# Substitutions in a minibinder against ejaculatory bulb-specific protein 3-like

The target is ejaculatory bulb-specific protein 3-like from Nesoprosopis.

Target sequence: MRCYIVLLTLSLLACTYAQDRYSDRYDNIDILSILGNEQQRNEYYNCLMGMGPCVTEAQNYFKGIFPEMITTNCRKCTPRQNVYLFMVQNWYQRNQPERWTALVNRMNSIQQQSQPSGT

Starting binder: SLEEIARELIEALREAAENGENPKRIKNIAKILLEIFKEYESENGDPDAEELLEELKELLEDIDDSQ

Predicted structure:
């Protein structure tokens, strides 16, 4: 019993620990260029809103995790992803608060829905 | 513009510090912003980025000096 418990707990801890945070694979995006350029900023926004294509791997990745990021207050974010959300939220709340509200509402809707189609 | 975005972020952190918000959280955000600004400067060579780097370093020092 003791060997089984130790083996099971080690296995559970490794699985849980390995999946406690989002991947940091795209924690190298040029967030300042994106926010500072209207066209790049809108490309990301439209991708997240489902109003336009997601044209980069980073856009596709962040679209996939963003509903959970918003609704959990970035619970699983890397430290860098927390700062990305701070930067994006601060910009939209100061400059385009209605678009921020719309984005948050969509993220809440996506996260609450059963997803038989995967959208 | 980049300068407006960066100054708004620095101002937001300065206001949080003045309002007595968690200084450890503010320092952690500022350190990562500094890394982000350094990466932007390195990739783009933007003279505005160099000035913003200095402003953010001053903010970080001010937070440390306030305690």
């Amino acid at each position: 019993m003791r060997c089984y418990i130790v083996l099971l707990t080690l296995s559970l801890l490794a699985c849980t620990y390995a999946q406690d945070r989002y991947s940091d694979r795209y924690d190298n995006i040029d967030i300042l260029s994106i926010l500072g350029n209207e066209q790049q900023r809108n490309e990301y926004y439209n991708c997240l809103m489902g109003m336009g294509p997601c044209v980069t791997e980073a856009q596709n990745y962040f679209k996939g995790i963003f509903p959970e990021m918003i609704t959990t207050n970035c619970r699983k974010c890397t430290p860098r992803q927390n700062v990305y959300l701070f930067m994006v939220q601060n910009w939209y709340q100061r400059n385009q608060p209605e678009r921020w509200t719309a984005l948050v509402n969509r993220m809440n809707s996506i996260q609450q829905q059963s997803q038989p189609s995967g959208t | 513009s980049l300068e407006e975005i960066a100054r708004e972020l620095i101002e937001a952190l300065r206001e949080a510090a003045e309002n007595g918000e968690n200084p450890k959280r503010i320092k952690n955000i500022a350190k990562i912003l500094l890394e982000i600004f350094k990466e932007y400067e390195s990739e783009n060579g933007d003279p505005d980025a160099e000035e913003l780097l200095e402003e953010l370093k001053e903010l970080l020092e001010d937070i440390d000096d306030s305690q």

All structures and all changes in binding described here are computed predictions, with no measurement to confirm them.

## The contacts around target Leu32 and Arg80

Binder Glu8 lies against target Arg94 and hydrogen-bonds to Asn95, while binder Ile36 packs against target Leu32, Tyr84 and Met87. What happens with p.Glu8Gln and p.Ile36Tyr?

Result: The mutant is predicted to bind far worse. Gln8 keeps only Arg94. Tyr36 leaves Tyr84 and Met87, hydrogen-bonding to target Asp30 and the backbone of Ile31 and Leu32, and binder Tyr40 loses Leu32. The ring may be too large for the isoleucine's site.

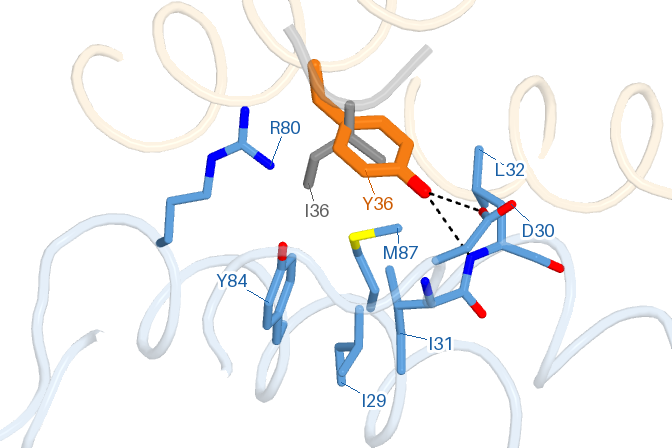
Binder p.Ile36Tyr near target Asp30, Ile31, Leu32, Tyr84 and Met87, with the old side chain gray, the new one orange and target residues blue. Here and below, any dashes link polar atoms that lie close in one sampled model; a bond that most other predictions lack is treated as absent in the text.

Binder Ile5 touches target Leu35 and Trp91. How does p.Ile5Val fare alongside p.Ile36Leu, at the Leu32, Tyr84 and Met87 site?

Result: The modelled interface deteriorates sharply. Val5 exchanges Trp91 for Leu32, Leu36 touches only target Arg80, and binder Tyr40 again loses Leu32. Shape probably matters as well as hydrophobicity, though either substitution could be responsible.

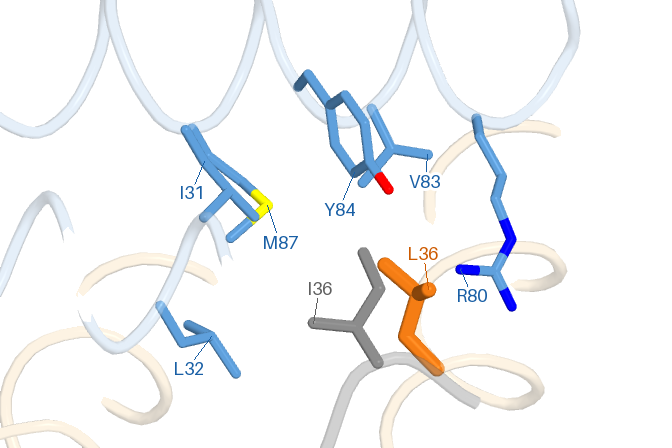
Binder p.Ile36Leu near target Leu32, Arg80, Tyr84 and Met87.

In helix 1, binder Leu2 touches target Leu32 and Ala6 has no stable contact. What do p.Leu2Val and p.Ala6Ile do?

Result: The pair is predicted to be beneficial and becomes the running best. Both Val2 and Ile6 meet Leu32, plausibly burying more of its nonpolar surface.

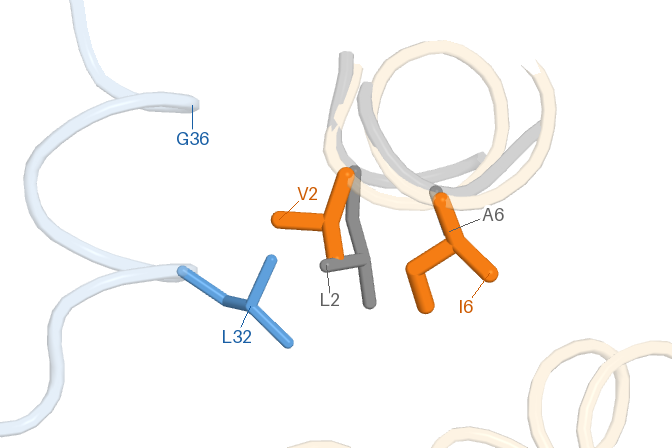
Binder p.Leu2Val and p.Ala6Ile near target Leu32 and Gly36.

Binder Glu11 grazes target Arg94, and binder Glu39 forms a salt bridge with target Arg80. What follows from reversing both charges with p.Glu11Arg and p.Glu39Arg?

Result: The change is predicted to be neutral and is not kept. Each new arginine sits near a like charge, and binder Tyr40 loses target Ser33. The Glu39 bridge seems dispensable, perhaps because exposed charges are screened by water.

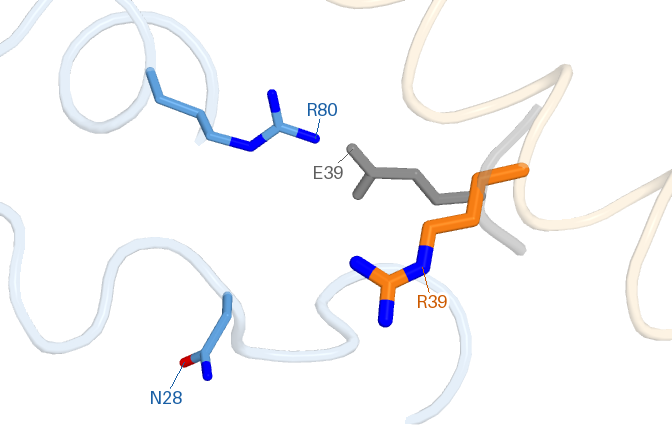
Binder p.Glu39Arg near target Asn28 and Arg80.

## The surface from target Phe86 to Asn95

Binder Glu8 rests on target Arg94, and binder Leu13 on target Phe86. How do p.Glu8Val and p.Leu13Val compare with the running best?

Result: The mutant scores about level, so the running best stands. Both valines keep those partners. Binder Ala12 and Leu33 gain Phe86, possibly offsetting contacts lost by binder Leu9 and Tyr40.

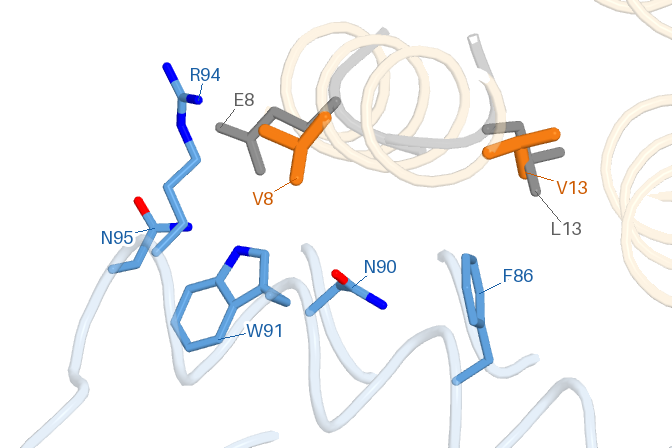
Binder p.Glu8Val and p.Leu13Val near target Phe86, Asn90 and Arg94.

Binder Tyr40 covers target Leu32 and Ser33. What if p.Tyr40Leu accompanies p.Glu8Arg, beside target Arg94?

Result: This combination is expected to reduce affinity greatly. Arg8 still packs on Arg94 but brings a like charge close, and Leu40 keeps only Leu32. Repulsion, reduced coverage or both could be the cause.

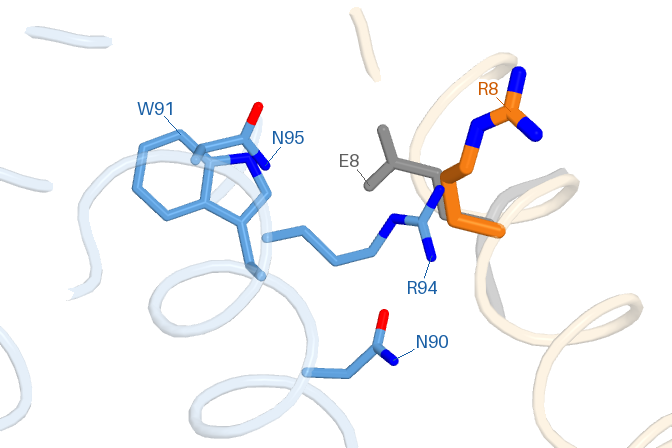
Binder p.Glu8Arg near target Trp91, Arg94 and Asn95.

Binder Leu33 sits against target Val83 and Met87, while binder Glu11 only skims target Arg94. What is the effect of p.Glu11Asp with p.Leu33Tyr?

Result: The pair is predicted to be strongly deleterious. Asp11 remains peripheral. Tyr33 adds target Phe86, but binder Leu9 loses it, suggesting that the ring crowds a neighbor in the hydrophobic core.

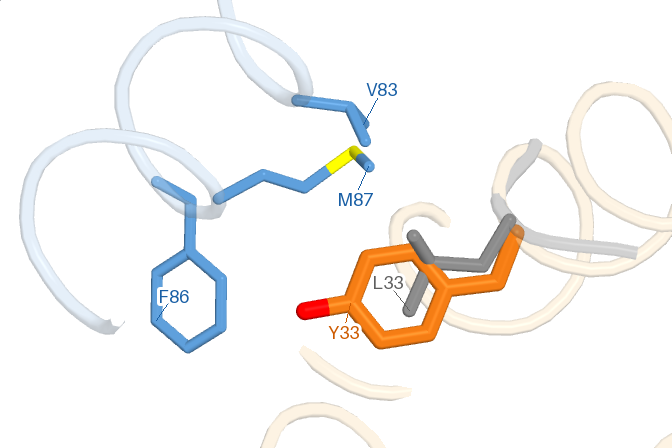
Binder p.Leu33Tyr near target Val83, Phe86 and Met87.

Binder Leu9 spans target Phe86, Met87 and Asn90, and binder Ile36 meets target Leu32, Tyr84 and Met87. How do p.Leu9Phe and p.Ile36Val perform?

Result: The mutant scores below the running best. Phe9 loses Phe86, and Val36 trades Tyr84 for Arg80. Like tyrosine and leucine at this position, valine misses Tyr84, which hints that isoleucine fits best.

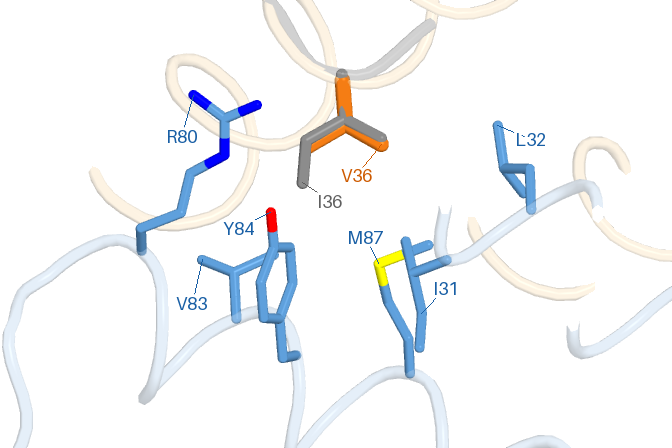
Binder p.Ile36Val near target Leu32, Arg80, Tyr84 and Met87.

Binder Ile29 touches target Val83 and Phe86. What happens when p.Ile29Ala is paired with p.Glu8Gln, next to target Arg94?

Result: Predicted binding is essentially unchanged, and neither is kept. Gln8 retains Arg94 and hydrogen-bonds to target Asn90 and Asn95. Ala29 only brushes Val83, while binder Ala12 gains Phe86. Since Gln8 is tolerated here, Tyr36 is the likelier cause of the first mutant's decline.

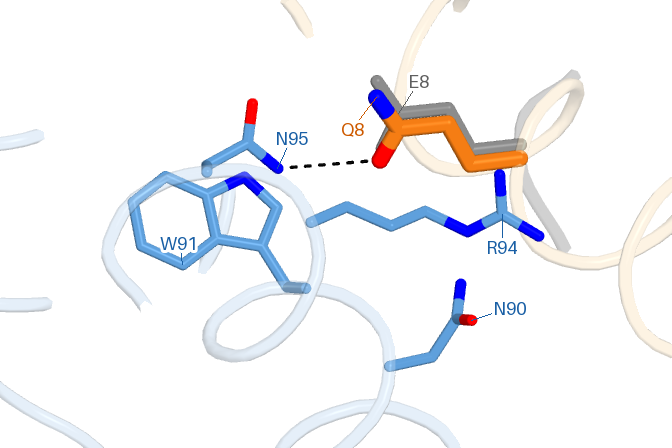
Binder p.Glu8Gln near target Asn90, Arg94 and Asn95.

## The rim at target Asp30 and the adjoining core

In helix 2, binder Ala30 makes no steady target contact, and binder Glu43 lies near the like charge of target Asp30. What do p.Ala30Gly and p.Glu43Lys bring?

Result: The modelled interface improves, making this the running best. Gly30 has no lasting contact, and Lys43 only grazes Asp30. Relief of repulsion is a likelier explanation than a new bond, although the glycine may contribute.

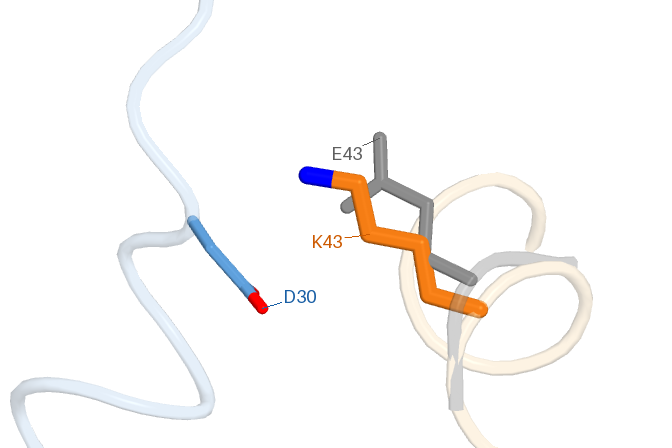
Binder p.Glu43Lys near target Asp30.

With binder Leu9 on target Phe86, Met87 and Asn90, and binder Lys43 at the edge of target Asp30, how do p.Leu9Ile and p.Lys43Phe fare?

Result: The mutant is predicted to bind worse. Ile9 keeps only Met87, and Phe43 has no stable partner. Both replacements for Leu9 lose Phe86, so leucine's shape appears to suit this site.

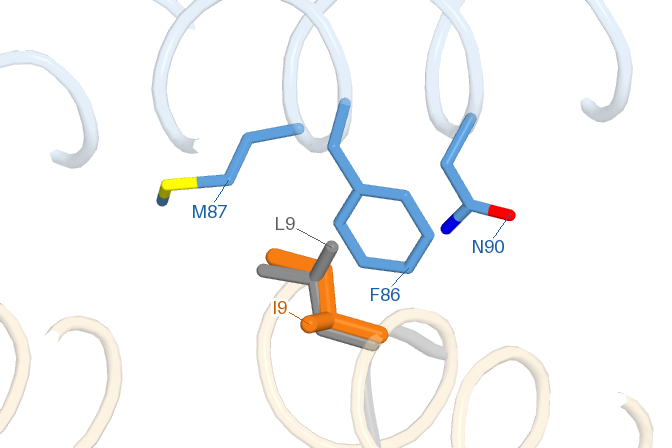
Binder p.Leu9Ile near target Phe86, Met87 and Asn90.

Binder Ile32 packs against target Pro79, Arg80 and Val83, and binder Glu39 pairs with Arg80. What comes of p.Ile32Trp with p.Glu39Gln?

Result: The substitutions are predicted to be deleterious. Trp32 keeps the same partners, but binder Ile29 loses Val83. Gln39 hydrogen-bonds to Arg80 in place of the salt bridge. Because the Arg39 mutant was tolerated, tryptophan's bulk is the more probable problem.

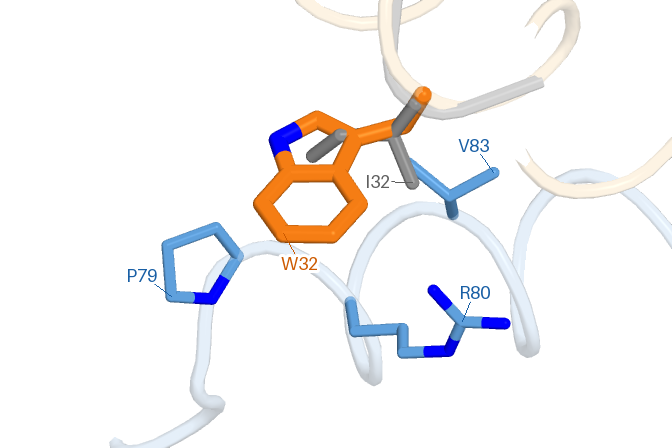
Binder p.Ile32Trp near target Pro79, Arg80 and Val83.

Binder Ile6 touches target Leu32, and binder Lys43 brushes target Asp30. Do p.Ile6Met and p.Lys43Ser change the picture?

Result: They are predicted to be neutral and are not carried forward. Met6 keeps Leu32, Ser43 makes no steady contact, and binder Ile36 gains target Ile31. Position 43 apparently does not need a positive charge.

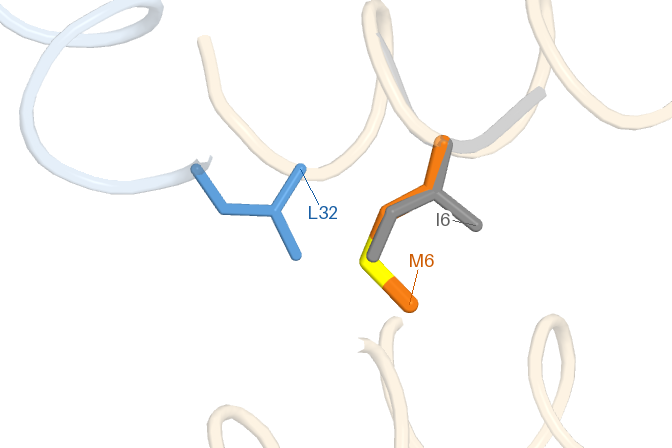
Binder p.Ile6Met near target Leu32.

## The flanks of the interface and binder helix 3

Binder Ile29 lies on target Val83 and Phe86, and binder Phe37 on target Leu32. What is expected of p.Ile29Tyr with p.Phe37His?

Result: The modelled interface deteriorates. Tyr29 adds target Asn82, but the more polar His37 scarcely reaches Leu32. Binder Leu33 loses Val83, and salt bridges from binder Glu15 to Arg94 and Glu35 to Arg80 disappear. Either ring may disturb the packing.

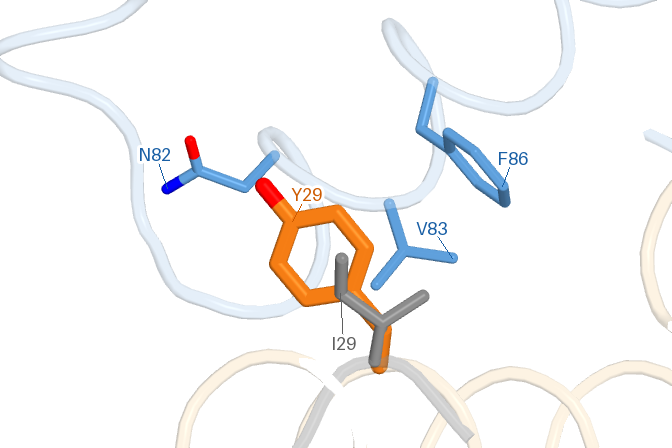
Binder p.Ile29Tyr near target Asn82, Val83 and Phe86.

Binder Glu11 grazes target Arg94, while binder Ala12 lightly touches target Phe86, Asn90 and Arg94. How do p.Glu11Trp and p.Ala12Tyr score?

Result: They score below the running best. Tyr12 packs on Phe86, Trp11 stays marginal, and the Arg94 salt bridge shifts from binder Glu15 to Glu8. These contacts offer no clear explanation.

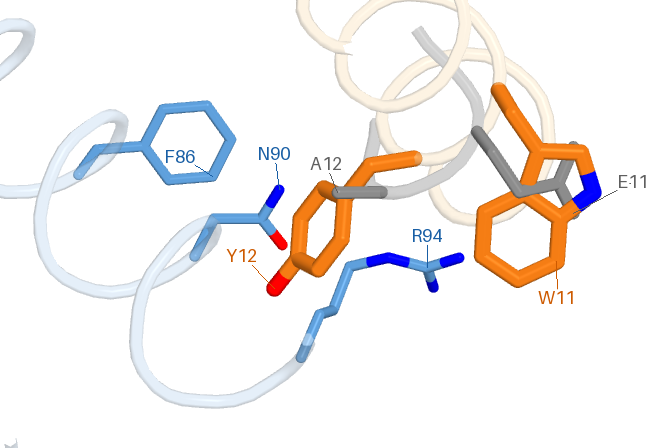
Binder p.Ala12Tyr and p.Glu11Trp near target Phe86, Asn90 and Arg94.

In helix 3, neither binder Asp48 nor Ala49 holds a target contact. What do p.Asp48Glu and p.Ala49Ile do?

Result: The pair is expected to enhance affinity and becomes the running best. Neither new residue makes steady contact with the target, so any effect is presumably indirect, perhaps through the binder's own fold.

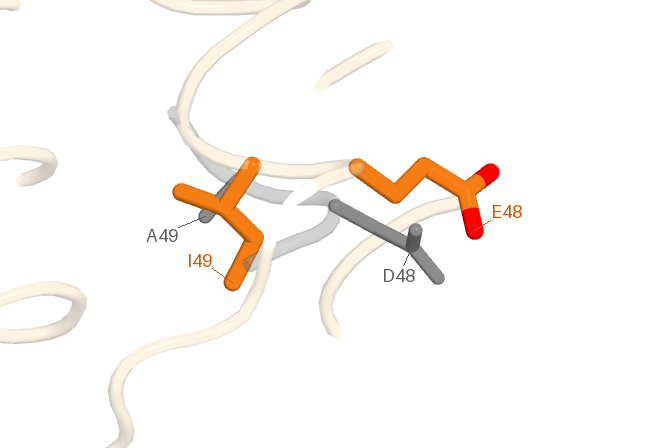
Binder p.Asp48Glu and p.Ala49Ile, with no target residue close enough to be drawn.

## What the predictions favor

The best design carries p.Leu2Val, p.Ala6Ile, p.Ala30Gly, p.Glu43Lys, p.Asp48Glu and p.Ala49Ile. It is predicted to bind far better than the starting binder, with a confidently modelled interface.

Final binder: SVEEIIRELIEALREAAENGENPKRIKNIGKILLEIFKEYESKNGDPEIEELLEELKELLEDIDDSQ

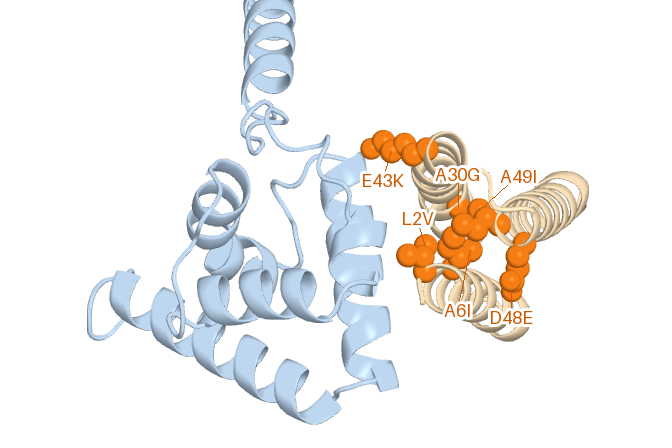
The final complex, with the target pale blue, the binder pale orange and side chains that differ from the start as orange spheres.

The predictions favor a closely fitted hydrophobic face on binder helices 1 and 2, although paired substitutions leave individual contributions uncertain. Binder Val2, Ile6 (or methionine), Phe37 and Tyr40 surround target Leu32, and binder Ile5 covers target Leu35 and Trp91. At the center, binder Leu9, Ile32, Leu33 and Ile36 supply aliphatic side chains for target Val83, Tyr84, Phe86 and Met87. Aromatic rings at these central positions are disfavored, as are even conservative replacements for Leu9 and Ile36.

The edges appear more forgiving. Binder positions 13 and 29 tolerate smaller side chains. Binder Glu15 pairs with target Arg94, and Glu35 and Glu39 with target Arg80, though the Glu39 bridge seems optional. Binder position 8 accepts glutamate, glutamine or valine, but arginine there is best avoided. Near target Asp30, the predictions favor lysine or serine at binder position 43 over an acidic side chain.